The target is a bacterial phosphoesterase, possibly a single domain of it: MSDASLVIGLISDTHGQVRADVHRALGGVAFILHAGDVCGDEVLMELDLIAPTIAVRGNCDDPDHPRLVRAIERVERGVRIHVSHGHELGVPTVDRLLAAYDADVIVYGHTHRPLFARAGARLVVNPGAAGPRRFDIVPSVARLTIGAGGAVDVELVELSA

The starting antibody Fv, numbered sequentially along each chain (H: heavy, L: light, target residues unprefixed), is: VH: QVQLVQSGSELKKPGASVKVSCKASEYLLKNSFINWVKQAPGQGFEWMGWILTLTGSTTYAQGFTGRFVFSLDTSVSTAYLQISSLKAEDTATYYCANSNGKGFEYWGQGTTVTVSS VL: DVVMTQTPPSLPVNPGEPASISCRSSQSLLDYDGDTYLHWYLQKPGQSPQLLIYKASNRASGVPDRFSGSGSGTDFTLKISWVEAEDVGVYFCSQSLEIPATFGGGTKLEIK

The structures and binding effects below, however plausible, are computed and not measured.

H:G101 in CDR-H3 hydrogen-bonds to D136 through its backbone, and L:Y32 in CDR-L1 rests against H15 and H112. Can you tell whether H:G101A with L:Y32V damages the interface?

Prediction: Yes, binding likely suffers badly, and the starting design stays. No reliable pose emerges. A methyl group may crowd the loop against D136, or valine may fall short of the histidines.

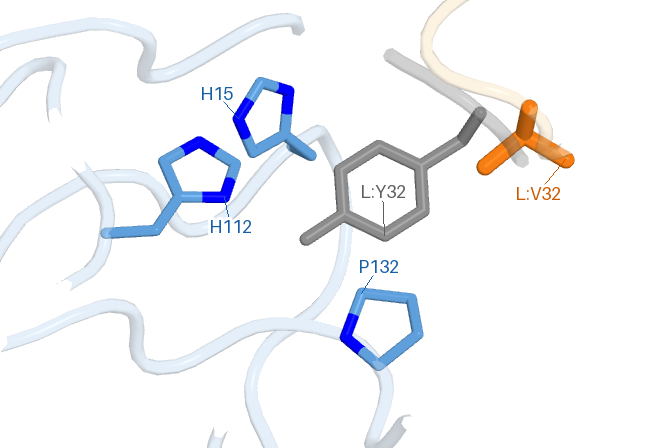
L:Y32V overlaid on the earlier pose near H15, H112 and P132, with the old side chain gray, the new one orange and target residues blue. Throughout, dashed lines are the polar contacts of just the one model drawn; a bond that most other predictions lack is treated as absent in the text.

H:L52 in CDR-H2 only grazes L156 and E158. In which direction, if any, does H:L52F move binding?

Prediction: Upward. Binding is expected to improve, and the mutation is kept. Phenylalanine packs against P114, and aromatic rings pair well with proline, which probably outweighs H:W50 and H:S99 losing their packing on D136.

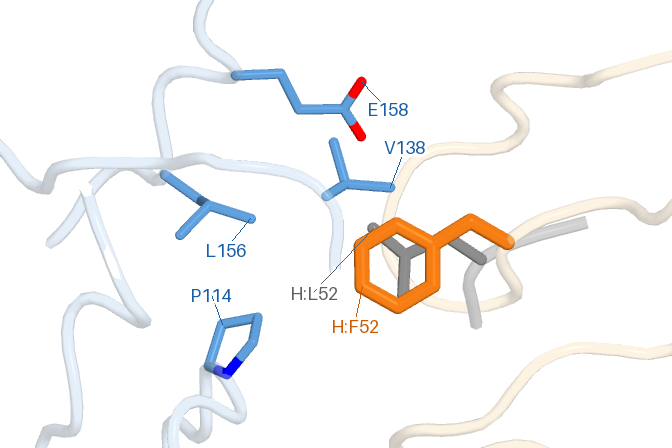
H:L52F with P114, V138, L156 and E158.

L:I99 and L:A101 in CDR-L3 both lie against F135. Does L:I99Y with L:A101N raise, lower or preserve binding?

Prediction: It lowers modelled binding sharply, and both are dropped. The complex cannot be placed with confidence. Larger, more polar side chains may fit poorly around the F135 ring.

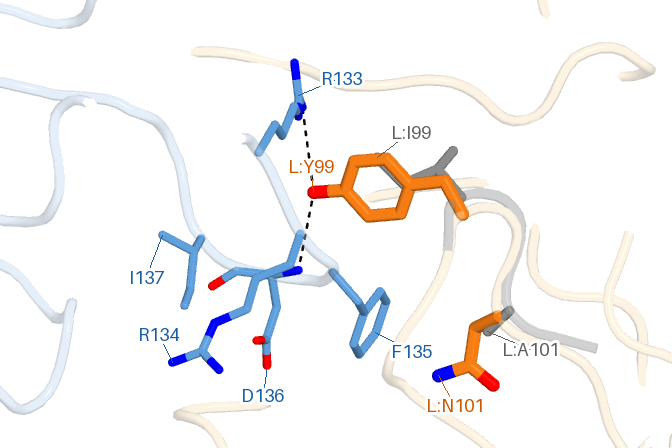
L:I99Y and L:A101N with target residues R133 through I137.

H:S99 in CDR-H3 hydrogen-bonds to D136. L:L97 in CDR-L3 packs on R134 and forms a backbone-to-backbone hydrogen bond with F135. Is the H:S99H, L:L97Q design worse than the best design so far?

Prediction: Yes, it likely binds less well and is set aside. Histidine keeps the D136 bond and packs on F135 and D136, but glutamine barely reaches R134 or F135. The lost backbone bond is a plausible cause, though histidine's bulk may contribute.

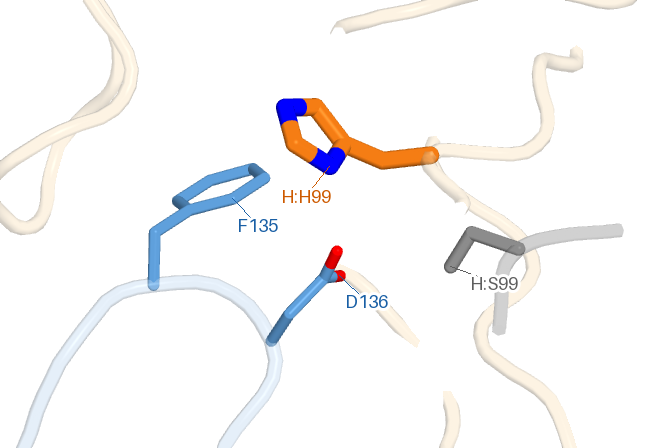
H:S99H with F135 and D136.

L:L97 holds R134 and the F135 backbone, while its neighbor L:E98 only brushes those residues. Would L:L97F with L:E98Y damage the interface?

Prediction: No, it likely benefits binding, and both carry forward. Phenylalanine retains the backbone bond and the R134 packing, while tyrosine hardly meets F135. Elsewhere, H:F33 gains I137 and L:D33 bonds to N59, although packing on V138 and L156 loosens. A flat ring may suit the arginine, but neither mutation can be credited alone.

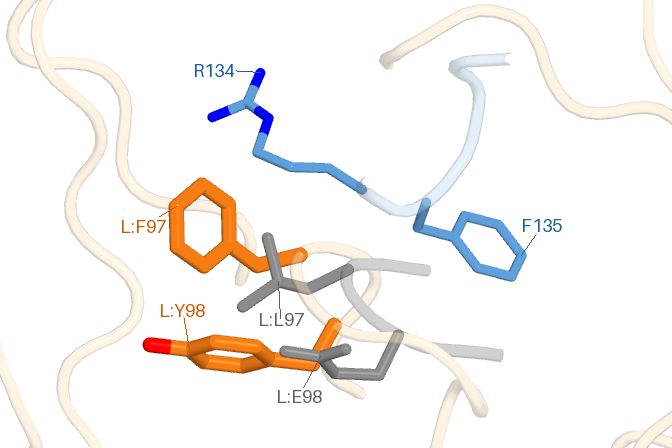
L:L97F and L:E98Y with R134 and F135.

H:S99 and the backbone of H:G101 both hydrogen-bond to D136. Which way does binding go with H:S99W and H:G101E?

Prediction: Downward. Computed binding deteriorates greatly, so neither is kept. No dependable pose is found. Tryptophan may overfill the space, and glutamate would bring a negative charge close to the aspartate.

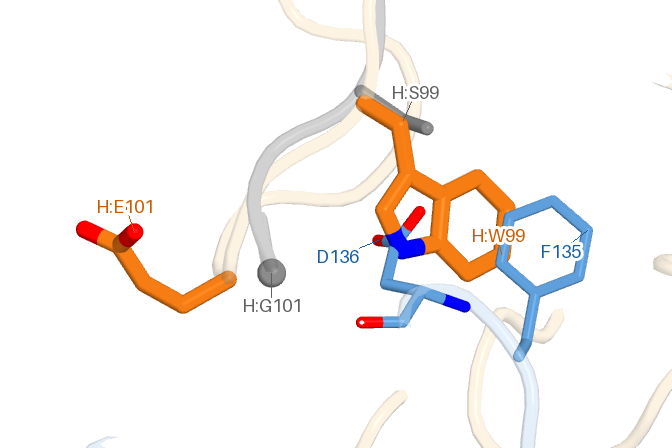
H:S99W and H:G101E overlaid on the earlier pose, with F135 and D136.

H:T58 in CDR-H2 has no lasting target contact, while L:I99 now spans R133, R134 and F135. Does H:T58P with L:I99V raise, lower or preserve binding?

Prediction: It lowers expected binding, and the pair is discarded. Valine touches only F135, suggesting it is too short for the arginines. Proline remains out of contact but could strain its own backbone.

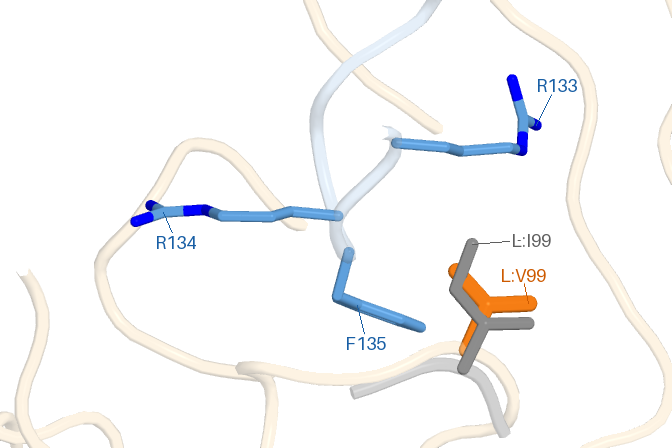
L:I99V with R133, R134 and F135.

L:S96 and L:A101 flank F135 from CDR-L3. Is the L:S96F, L:A101I design worse than the best design so far?

Prediction: Yes, it likely binds far worse and is not retained. Its placement on the target is uncertain. Both mutations add hydrophobic bulk, probably in space that F135 needs.

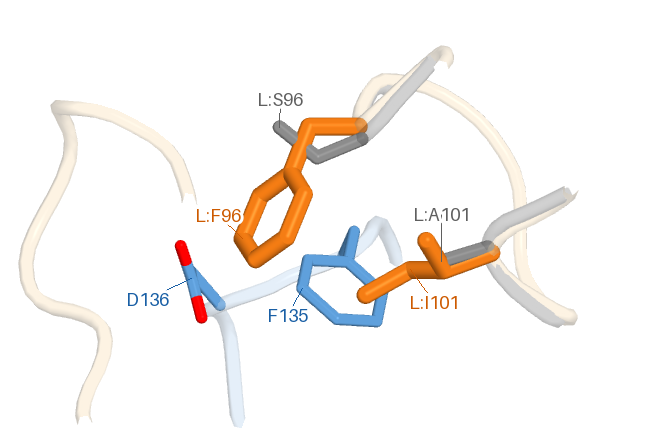
L:S96F and L:A101I overlaid on the earlier pose, with F135 and D136.

H:N31 in CDR-H1 now hydrogen-bonds to R113 through both backbone and side chain, and also to the P114 backbone. Can you tell whether H:N31Y harms the interface?

Prediction: Yes, binding likely suffers greatly, so asparagine stays. Tyrosine packs on L115 and bonds to the F116 backbone, but the original bonds vanish, as does the one from H:N100 to R113. New bonds elsewhere, to R133 and H15, apparently cannot replace the network a compact amide supports.

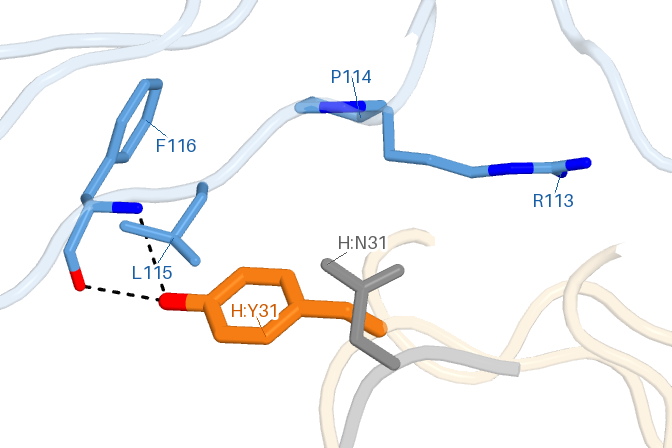
H:N31Y with R113, P114, L115 and F116.

H:S57 in CDR-H2 hydrogen-bonds to E158. In which direction, if any, does H:S57H shift binding?

Prediction: Downward. Modelled binding deteriorates, and serine remains. Histidine keeps the bond and adds packing on V138 and E158, yet the salt bridge from L:D31 to R134 disappears. The local contacts do not explain the decline; the larger ring may nudge the whole Fv.

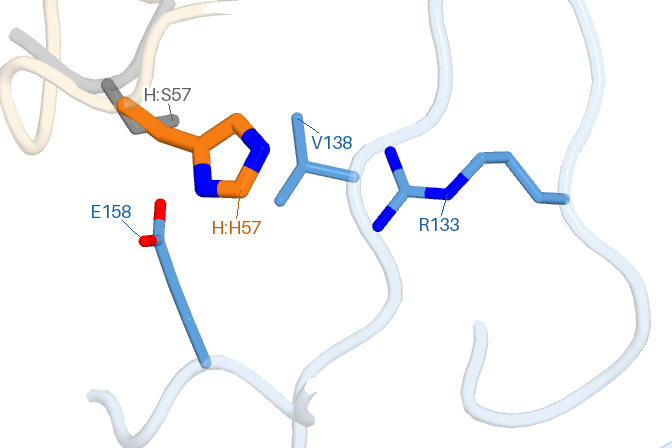
H:S57H with R133, V138 and E158.

L:S96 sits against F135. Does L:S96G raise, lower or preserve binding?

Prediction: It lowers computed binding and is dropped. Glycine scarcely touches F135, and H:N100 loses its bond to R113. Removing the side chain probably leaves a gap or loosens the loop. Together with the L:S96F design, this suggests a need for a small side chain here.

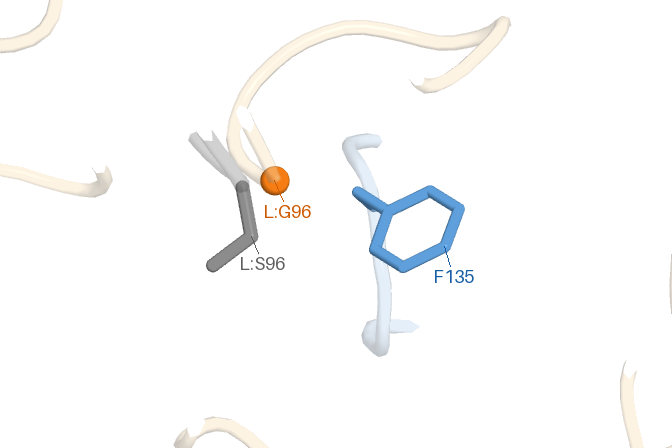
L:S96G with F135.

H:N35 in CDR-H1 makes only glancing contact with F135, whereas L:A101 packs against it. Is the H:N35I, L:A101F design worse than the best design so far?

Prediction: Yes, expected binding is much weaker, and neither mutation stays. No convincing pose forms. Every enlargement of L:A101 has fared this way, which suggests crowding, although each came with a second mutation.

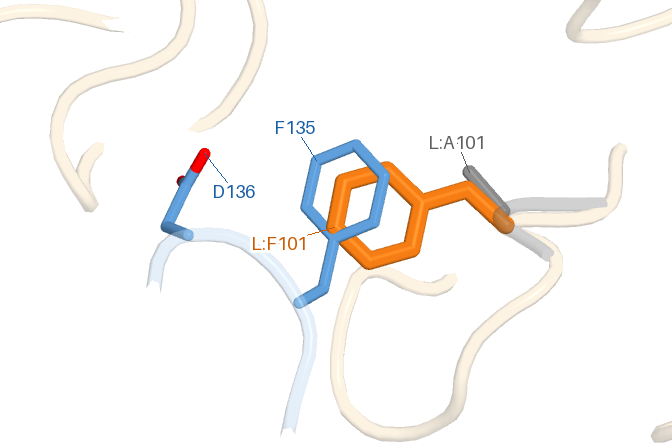
L:A101F overlaid on the earlier pose, with F135 and D136.

H:F104 in CDR-H3 packs on F135. Would H:F104L damage the interface?

Prediction: Yes, binding likely suffers severely, so phenylalanine is retained. This mutation alone leaves the pose unresolved. Leucine is still hydrophobic, so the size and flat face of the ring probably matter for enclosing F135.

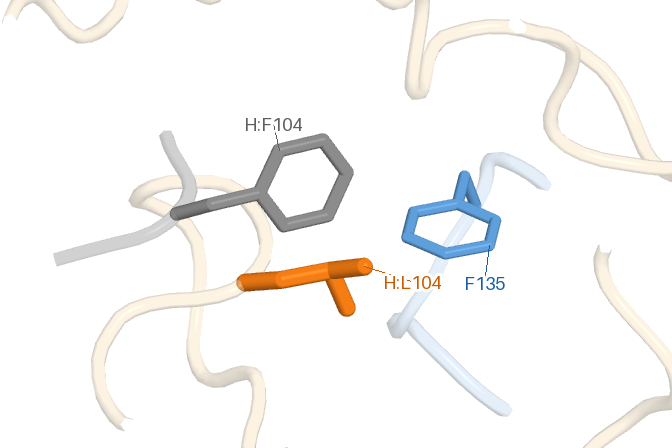
H:F104L with F135.

H:I34 in CDR-H1 makes no steady target contact, and L:I99 covers R133, R134 and F135. Which way does binding go with H:I34M and L:I99L?

Prediction: Upward. Modelled binding improves, and both carry forward. Leucine keeps the same partners, methionine stays off the target, and H:N31 gains packing on R113. Leucine may fit better, or methionine may settle CDR-H1 from within; the contacts do not decide between them.

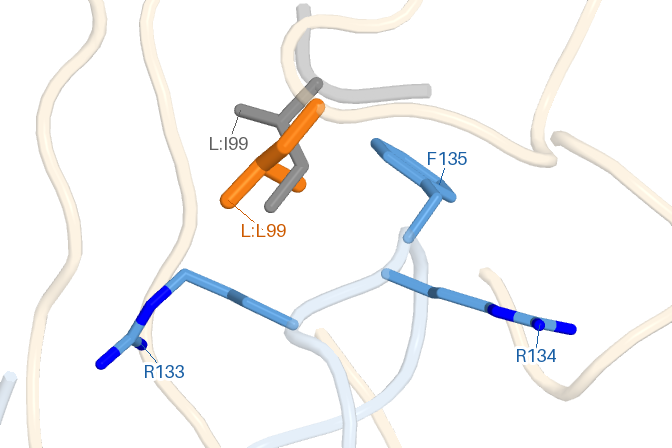
L:I99L with R133, R134 and F135.

H:S32 in CDR-H1 lightly touches R113, and the H:G101 backbone bonds to D136. Does H:S32A with H:G101R raise, lower or preserve binding?

Prediction: It lowers expected binding greatly, and both are dropped. Alanine still skims R113, while arginine only grazes T111 and D136 despite its complementary charge. The backbone bond to D136 passes to H:N100, which loses R113. With alanine and glutamate also faring poorly at H:G101, the loop probably needs glycine, though no design changes it alone.

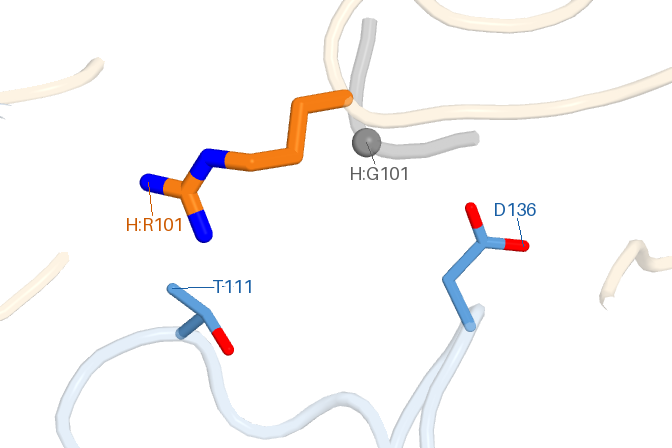
H:G101R with T111 and D136.

The best design overall carries H:I34M, H:L52F, L:L97F, L:E98Y and L:I99L, and is predicted to bind far better than the start, with a confident interface: VH: QVQLVQSGSELKKPGASVKVSCKASEYLLKNSFMNWVKQAPGQGFEWMGWIFTLTGSTTYAQGFTGRFVFSLDTSVSTAYLQISSLKAEDTATYYCANSNGKGFEYWGQGTTVTVSS VL: DVVMTQTPPSLPVNPGEPASISCRSSQSLLDYDGDTYLHWYLQKPGQSPQLLIYKASNRASGVPDRFSGSGSGTDFTLKISWVEAEDVGVYFCSQSFYLPATFGGGTKLEIK

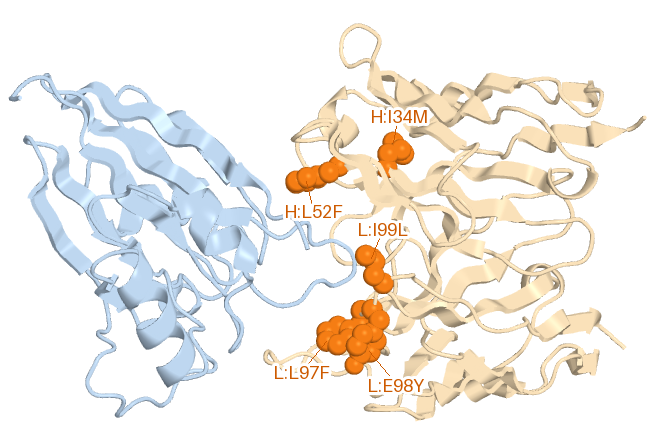
The final complex, with the target pale blue, the binder pale orange and side chains that differ from the start as orange spheres.

The predictions favor a binder that closely surrounds the target loop from R133 to V138. F135 wants aromatic walls from H:W47, H:W50 and especially H:F104, with small side chains at L:S96 and L:A101. Favored designs hold R134 with an acid at L:D31 and a hydrophobic residue at L:F97, whose backbone bonds to F135, while L:L99 is long enough to reach R133. D136 is best met by a small donor at H:S99 and the bare backbone of H:G101.

Beyond that loop, the predictions favor amides at H:N31 and H:N100 for R113, a ring at H:F52 against P114, and small hydroxyl side chains at H:T55 and H:S57 for E158. They argue against crowding F135, stripping away its existing packing, adding a side chain at H:G101, or trading compact hydrogen-bonding residues for bulkier ones, even when these add contacts.